Side-chain replacements in a minibinder against a putative O-methyltransferase

The site on this putative O-methyltransferase from Actinomycetes posed a problem of mixed chemistry. Leucines and small residues on a helix lay beside largely nonpolar strands, with charged groups at the margin, and a helical binder of 65 residues had to accommodate both kinds of surface. All structures and binding outcomes here were computed, and none was checked by experiment.

Target sequence: MTPELLGFLERLYADGRDVDARRPDRLDRRRNLEPESAALLRSLVAGANPATVLELGTSNGYSTIWLADVVALTTVDNDPRRSADAAENLHAAGVSDRVRRIVADGAEILAGSGDGEWEFIFLDAERSLYVDWWTELQRTLAVNGLLVVDNVLSHADQVAEFRALVDTAEGFRSLVLPVGAGLLVIARQD

Starting binder: MEELLELLRELIREFLEEMEELEEDGDDSEDARAARRAAFQNFVFVAAELASLIEEERRRRRRRR

Folding the sequences together gives this model.
């Protein structure tokens, strides 16, 4: 990663925190990935070398840029304003050519995806939705693919039911990496 | 417990450093891709072992209550 891109990402992270601190409604907050977690996420993707990458939850594009530095990806957000903010940031970072932005419901994207279509999925959206998405996440994740979930330590209660589903799913293994707000890494084995 | 978590954090830091060094070579060869994949596979294997030990220790502590 170039020093220029890292400096841009540092400023974007700081801006996201300032925006969240000023928002009276917590639901409007961006809740960007922690920088340490973003570095790990980028390294996991670089090592796994996936051909197809899906991000559910674009927000302002912070994590999208970290990923786009090493892979091409599809990113999905249901809010057109957040997606437009991301487009500006992707352009400023010089990675727009590597990112397919979609404004849609994550459930619709997953339902429209083929079996095993995604070799890597990153979840950074509304955590209450993950339980509802699990059946399609299982179907659409490739064998030997990775599903990575942010905020599983910082927001443990919000993901508890989801984690229980993952822990009981045959053919899936998971682990929690204690970096930033906690990254859950789920691997599909068969 | 705290010792196992610190080992896992150290493993994460070492993996990040290794991947950064491999990237600095700027090589997109088959050998370079294989080196990144090997680093990733080793990381996932060792991280899974440490995570398993951490979960076993958590279960032991809950049972002693």
């Amino acid at each position: 990663m170039t020093p220029e891109l890292l400096g841009f990402l540092e400023r974007l992270y700081a801006d996201g925190r300032d925006v969240d601190a000023r928002r009276p409604d917590r639901l409007d907050r961006r809740r960007n990935l922690e920088p340490e977690s973003a570095a790990l996420l980028r390294s996991l993707v670089a090592g796994a070398n996936p051909a197809t990458v899906l991000e559910l939850g674009t927000s302002n594009g912070y994590s999208t840029i970290w990923l786009a530095d090493v892979v091409a990806l599809t990113t999905v957000d249901n809010d057109p304003r957040r997606s437009a903010d991301a487009a500006e940031n992707l352009h400023a970072a010089g990675v727009s050519d590597r990112v397919r932005r979609i404004v849609a419901d994550g459930a619709e994207i997953l339902a429209g995806s083929g079996d095993g279509e995604w070799e890597f999925i990153f979840l950074d959206a509304e955590r209450s939705l993950y339980v509802d998405w699990w059946t399609e996440l299982q179907r659409t994740l490739a064998v030997n693919g990775l599903l990575v979930v942010d905020n599983v330590l910082s927001h443990a209660d919000q993901v508890a039911e989801f984690r229980a589903l993952v822990d009981t799913a045959e053919g899936f293994r998971s682990l929690v990496l204690p970096v930033g707000a906690g990254l859950l890494v789920i691997a599909r084995q068969d | 417990m705290e010792e196992l978590l610190e080992l896992l954090r150290e493993l994460i830091r070492e993996f990040l450093e290794e991947m950064e060094e491999l990237e600095e070579d700027g090589d997109d060869s088959e050998d370079a891709r294989a080196a990144r994949r090997a680093a990733f596979q080793n990381f996932v294997f060792v991280a899974a072992e440490l995570a398993s030990l951490i979960e076993e220790e958590r279960r032991r502590r809950r049972r002693r209550r």

In the starting model, the binder's first helix lay against target Ala39, Leu40, Ser43, Ala46, Leu177 and Pro178, while its second presented Phe40 and Phe43 to the area around target Leu44. Each round applied one or two replacements to the incumbent, the best design so far. Replacements always refer to the binder.

Round 1. The variant with p.Arg9Gln and p.Ile12Leu was predicted to show far weaker binding than the incumbent. In the first helix, Arg9 had rested on target Pro178, and Ile12 on target Leu40, Leu177 and Pro178. The binder adopted a different pose, with Gln9 grazing target Leu40 and Leu12 against target Ser43. Losing the Pro178 contacts may have unseated the helix, but neither replacement was tested alone.

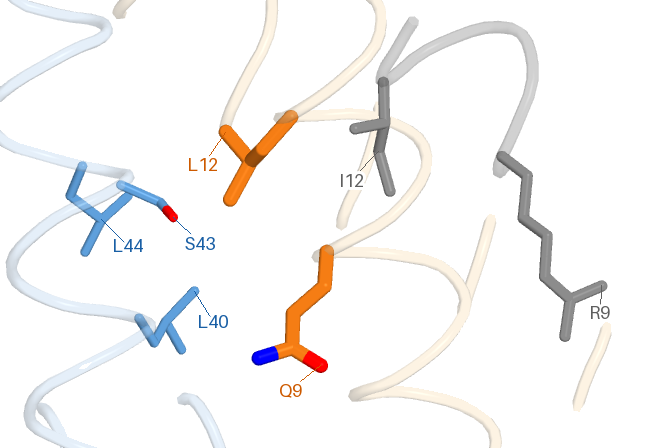
Replacements p.Ile12Leu and p.Arg9Gln near target Leu40, Ser43 and Leu44, with the old binder laid onto the new pose, old side chains gray, new ones orange and target residues blue. Dashes in these pictures mark polar contacts in a single prediction; only those that persist from model to model count as bonds in the text.

Round 2. With p.Arg37Asn and p.Phe40Asn, the binder lost much of its predicted affinity. In the second helix, Arg37 had brushed target Gly47 and Asn49, and Phe40 had covered target Leu44, Gly47, Ala48 and Leu146. No reliable pose emerged for the variant. A small polar amide was probably a poor match for that nonpolar patch, although the change at 37 may have contributed.

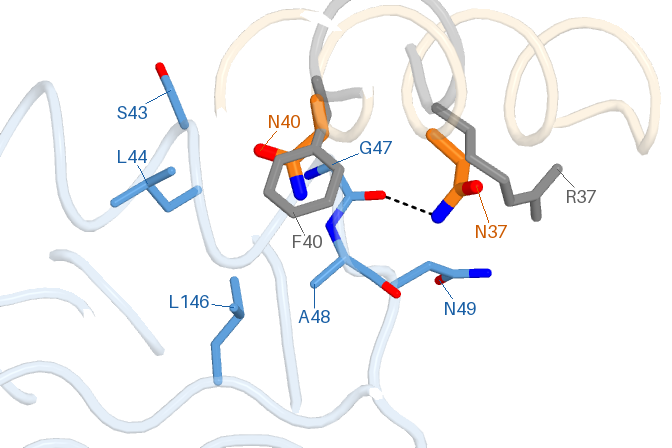
Replacements p.Phe40Asn and p.Arg37Asn near target Leu44, Gly47, Ala48, Asn49 and Leu146.

Round 3. For p.Arg37Gln with p.Ala47Ser, the prediction was far worse binding. Gln37 settled against target Asn49, which arginine had only skimmed. Ser47 kept alanine's faint contact with target Leu175 and added another with target Leu177. A hydroxyl beside leucines could have been costly, but these small shifts did not explain so large a loss.

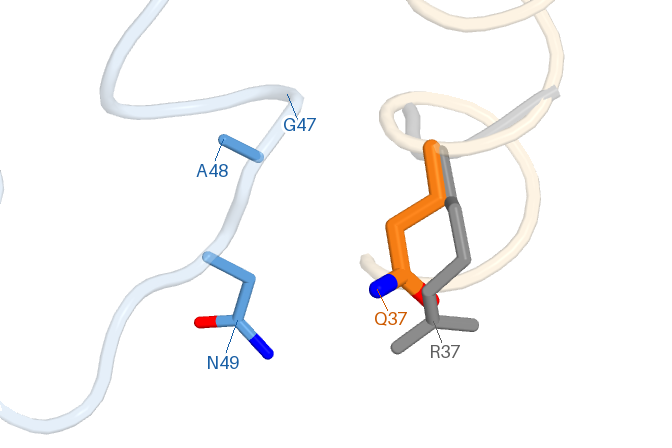
Replacement p.Arg37Gln near target Gly47, Ala48 and Asn49.

Round 4. The variant carrying p.Leu8Phe and p.Phe43Gln was expected to bind far more weakly than the incumbent. The pose changed, and position 8 moved from target Pro178 to Leu177. Binder Phe43 had lain against target Leu44 and Leu177, whereas Gln43 found no lasting partner. Removing the ring that bridged two leucines was a plausible cause, inseparable here from the added bulk at 8.

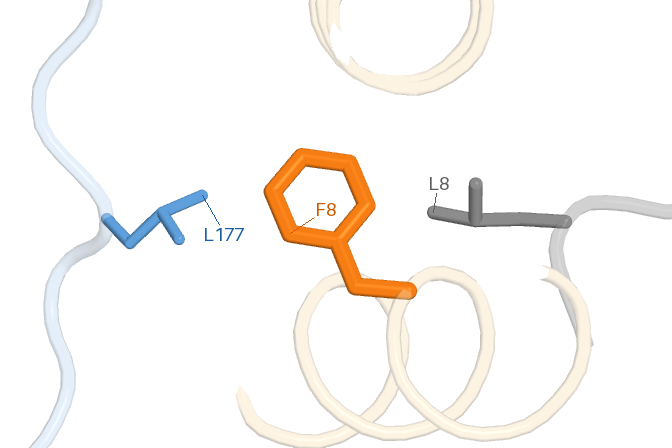
Replacement p.Leu8Phe near target Leu177, with the old binder laid onto the new pose.

Round 5. Given p.Phe40Trp and p.Ala47Trp, the binder suffered a large loss of computed affinity. Phe40 had fitted over the target's Leu44 patch, and Ala47 had just reached target Leu175. With both enlarged, the complex could not be placed with confidence. Two indole rings may have held the second helix away from the surface.

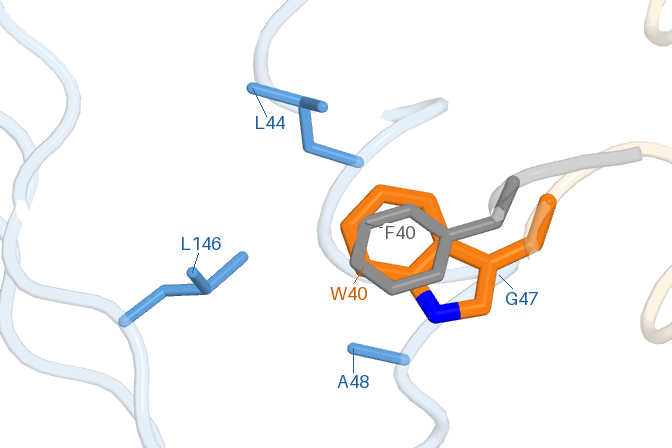
Replacement p.Phe40Trp near target Leu44, Gly47, Ala48 and Leu146.

Round 6. The p.Phe40Leu variant was predicted to bind about as well as the incumbent, which stayed in place. The leucine retained target Leu44, Gly47 and Ala48 but lost Leu146. Meanwhile binder Arg33, Arg36 and Ala47 gained packing against target Asn49, Ala46 and Leu175, respectively, perhaps compensating. An aromatic ring was apparently dispensable if a sizeable hydrophobic group remained.

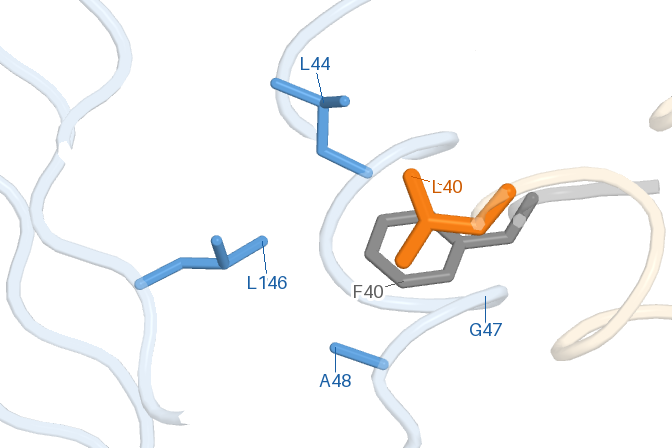
Replacement p.Phe40Leu near target Leu44, Gly47, Ala48 and Leu146.

Round 7. The p.Arg37Ala variant was expected to show weaker binding than the incumbent. Alanine still grazed target Gly47 but no longer reached Asn49. Arginine's contacts had been light, yet this single replacement suggested that its length or polar tip was useful beside the target loop.

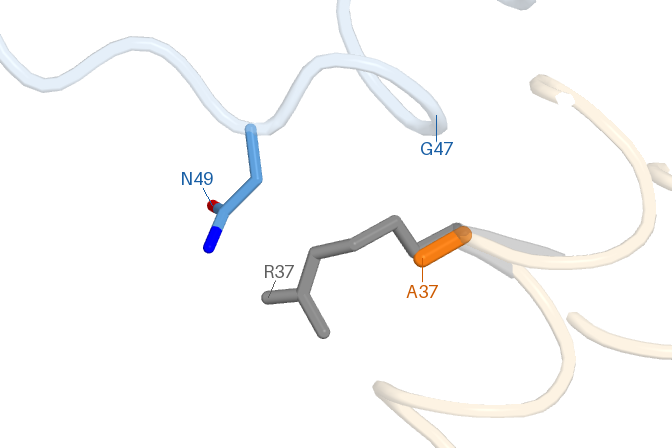
Replacement p.Arg37Ala near target Gly47 and Asn49.

Round 8. With p.Phe40Trp alone, predicted affinity fell sharply. Tryptophan met the same target residues as phenylalanine. Elsewhere, binder Ile12 gained target Val179, and binder Ala48 formed a backbone hydrogen bond to target Arg173. Binder Glu23 lost its hydrogen bond to the backbone of target Met1 and moved away from target Asp69. These distant changes suggested that the larger ring had shifted the whole binder.

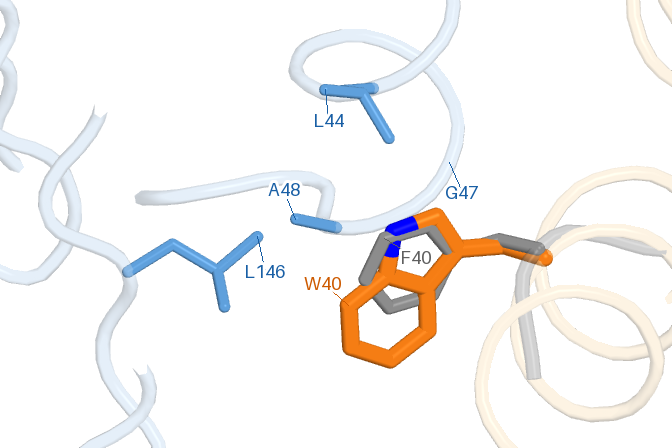
Replacement p.Phe40Trp near target Leu44, Gly47, Ala48 and Leu146.

Round 9. For p.Phe40Ala with p.Ala48Leu, the model indicated worse binding. Of phenylalanine's partners, Ala40 kept only target Gly47. Leu48 packed against target Arg173, Ser174 and Leu175, which alanine had at most brushed, and made a backbone hydrogen bond to Arg173. Binder Glu49 formed a salt bridge with that arginine, while Glu23 again left target Met1 and Asp69. The gains along the strand seemingly could not pay for uncovering the Leu44 patch.

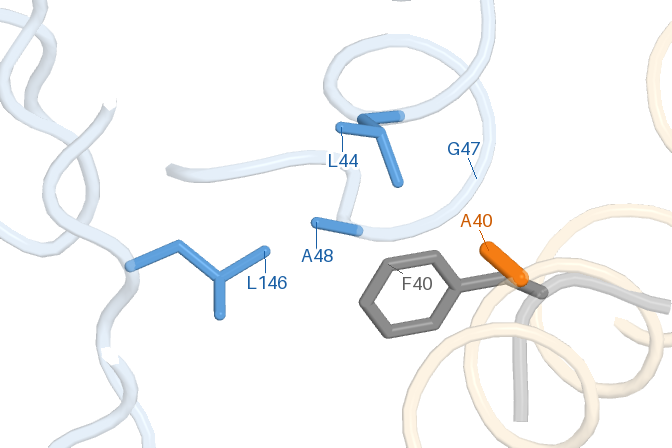
Replacement p.Phe40Ala near target Leu44, Gly47, Ala48 and Leu146.

Round 10. The p.Val44Met variant was predicted to show stronger binding and became the incumbent. Binder Val44, in the second helix, had made no consistent contact. Methionine lightly touched target Leu44, Leu146, Leu175 and Val185. Its longer, flexible side chain probably reached a nonpolar recess between the target's helix and strands that valine had left empty.

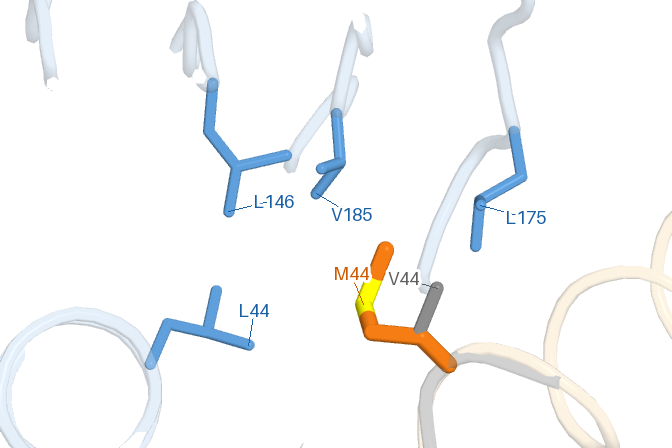
Replacement p.Val44Met near target Leu44, Leu146, Leu175 and Val185.

Round 11. With p.Ser52Thr added to the Met44 design, the binder roughly kept its computed affinity, and the incumbent stood. Neither residue engaged the target steadily at this point on the second helix, so the extra methyl group presumably had nothing to cover.

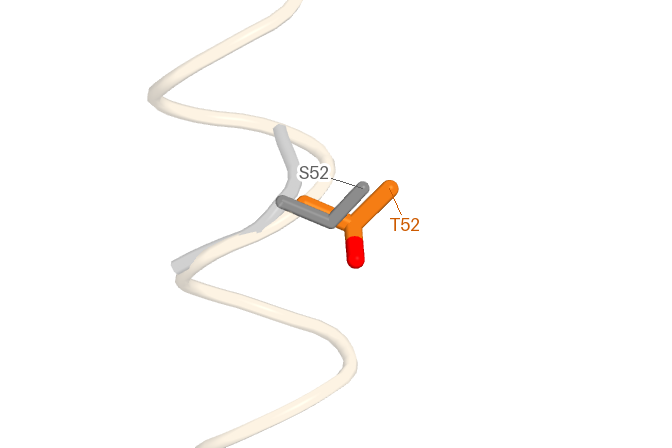
Replacement p.Ser52Thr, with no target residue close enough to be drawn.

Round 12. For p.Glu23Asp with p.Ala51Glu, predicted binding was about the same, and neither was retained. Near the end of the first helix, Asp23 preserved the hydrogen bond to target Met1 and the salt bridge to target Arg42, while escaping the like charge of target Asp69. Glu51 packed more fully against target Leu175 than alanine had, but binder Arg9 lost target Pro178. The small gains and losses may have cancelled.

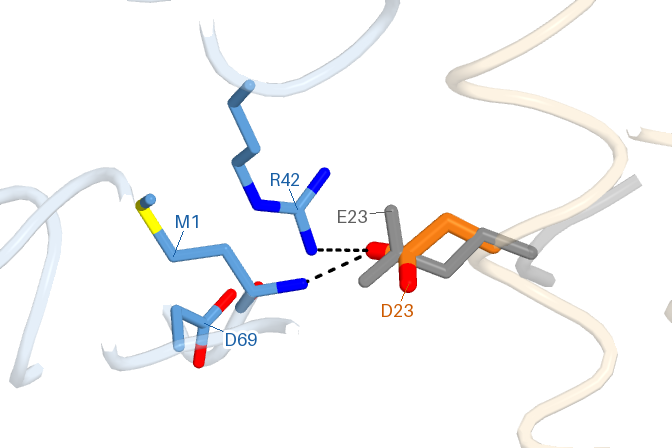
Replacement p.Glu23Asp near target Met1, Arg42 and Asp69.

Round 13. The variant with p.Phe15Val and p.Glu23Arg was expected to bind far more weakly than the incumbent. Binder Phe15 had covered target Leu40 and Ser43, and Glu23 had paired with target Arg42. The variant gave no dependable pose. Either lost hydrophobic bulk or a positive charge facing Arg42 could have been responsible.

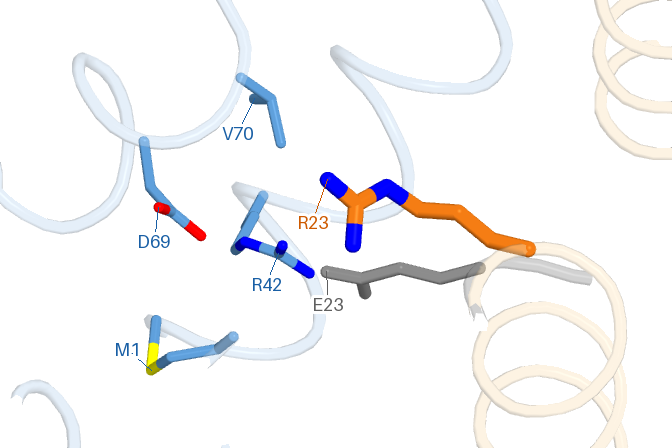
Replacement p.Glu23Arg near target Met1, Arg42, Asp69 and Val70, with the variant laid onto the earlier design's pose.

Round 14. With p.Glu23Thr and p.Glu55Lys, the binder gained predicted affinity, and both passed into the new incumbent. Thr23 gave up the salt bridge and the bond to target Met1, instead hydrogen-bonding to target Arg42 and packing against target Val70. Position 55 had no steady partner before or after. Binder Arg36 gained target Ala46, while Arg9 lost target Pro178 and Arg37 lost a hydrogen bond to the backbone of target Ala48. Threonine plausibly suited this mixed margin without repelling target Asp69, though a longer-range effect of Lys55 could not be excluded.

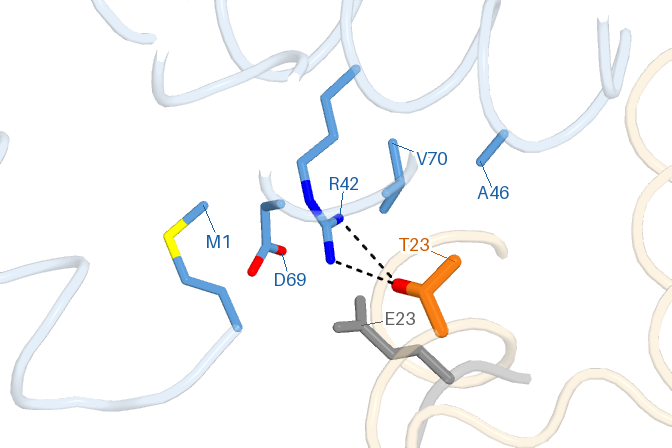
Replacement p.Glu23Thr near target Met1, Arg42, Ala46, Asp69 and Val70.

Round 15. For p.Met19Ile with p.Ala47Pro, the forecast was far worse binding. Binder Met19 had spanned target Ser43 and Ala46, but isoleucine reached only Ser43. Pro47 pressed against target Leu175 and lost alanine's slight contact with Leu177. Binder Ile12 gained target Val179, and Arg37 recovered its hydrogen bond. Proline probably distorted the second helix, and the shorter reach at 19 may have added to the cost.

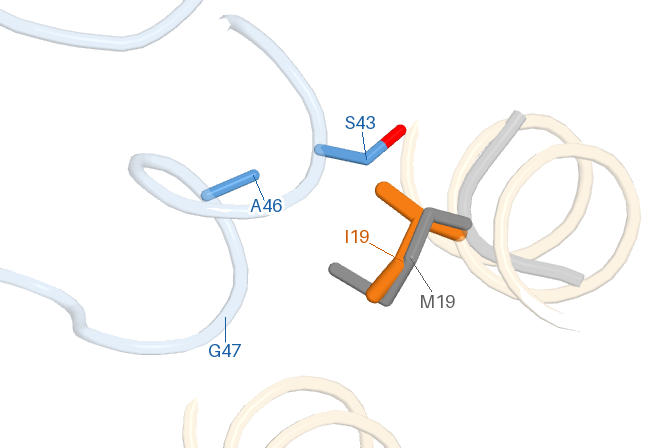
Replacement p.Met19Ile near target Ser43, Ala46 and Gly47.

Round 16. The variant with p.Phe40Asp and p.Ala48Gly was predicted to show weaker binding than the incumbent. Asp40 retained only target Gly47, and Gly48 skimmed target Arg173 as well as Leu175. Binder Ile12, Arg33 and Met44 gained packing against target Val179, Asn49 and Val185, respectively. These were likely outweighed by a carboxylate beside the nonpolar patch, a helix loosened by glycine, or both.

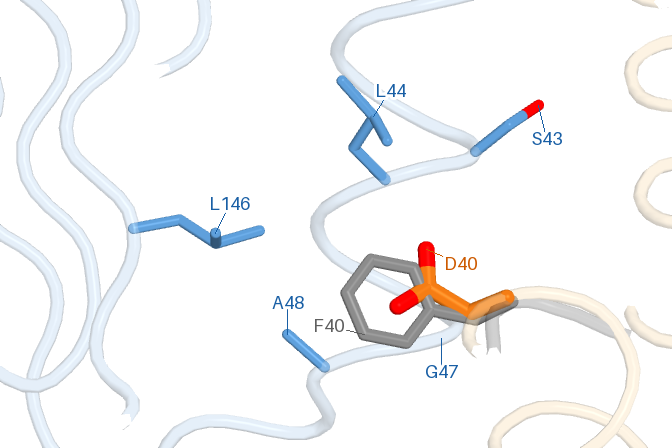
Replacement p.Phe40Asp near target Ser43, Leu44, Gly47, Ala48 and Leu146.

The best design combined p.Val44Met, p.Glu23Thr and p.Glu55Lys. Its interface was modelled with confidence, and it was predicted to bind far better than the starting design.

Final binder: MEELLELLRELIREFLEEMEELTEDGDDSEDARAARRAAFQNFMFVAAELASLIKEERRRRRRRR

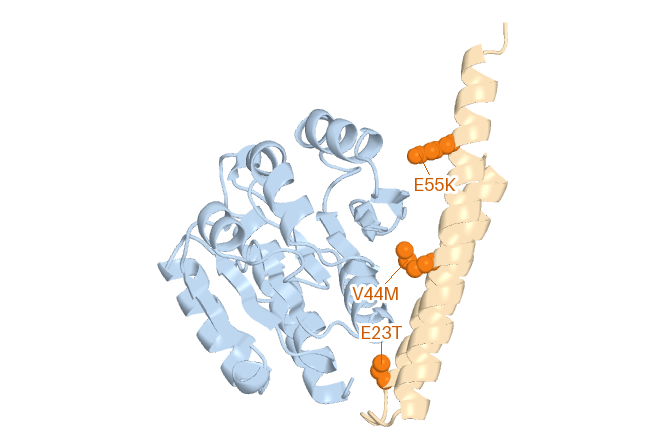
The final complex, with the target pale blue, the binder pale orange and the side chains that differ from the start as orange spheres.

Overall, the predictions favored a hydrophobic face spread across both binder helices. On the first, Leu8, Ile12, Phe15, Leu16 and Met19 covered the target from Pro178 and Leu177 across Leu40 to Ala46, although none was varied alone. On the second, position 40 called for phenylalanine or leucine over target Leu44, Gly47 and Ala48, with Phe43 alongside on target Leu44 and Leu177. Position 44 did better with the reach of methionine than with valine. At the margins, the predictions favored keeping Arg37 near target Asn49, and the best design placed a small, neutral hydrogen-bonding residue at 23, beside target Arg42 and Val70.

The clearest replacements to avoid were tryptophan at 40 and alanine at 37. Paired replacements also cautioned against very small or polar residues at 40, glutamine at 43, less bulk at 15, arginine at 23, and serine, tryptophan or proline at 47. New contacts elsewhere did not rescue predicted binding when position 40 was too large or too small.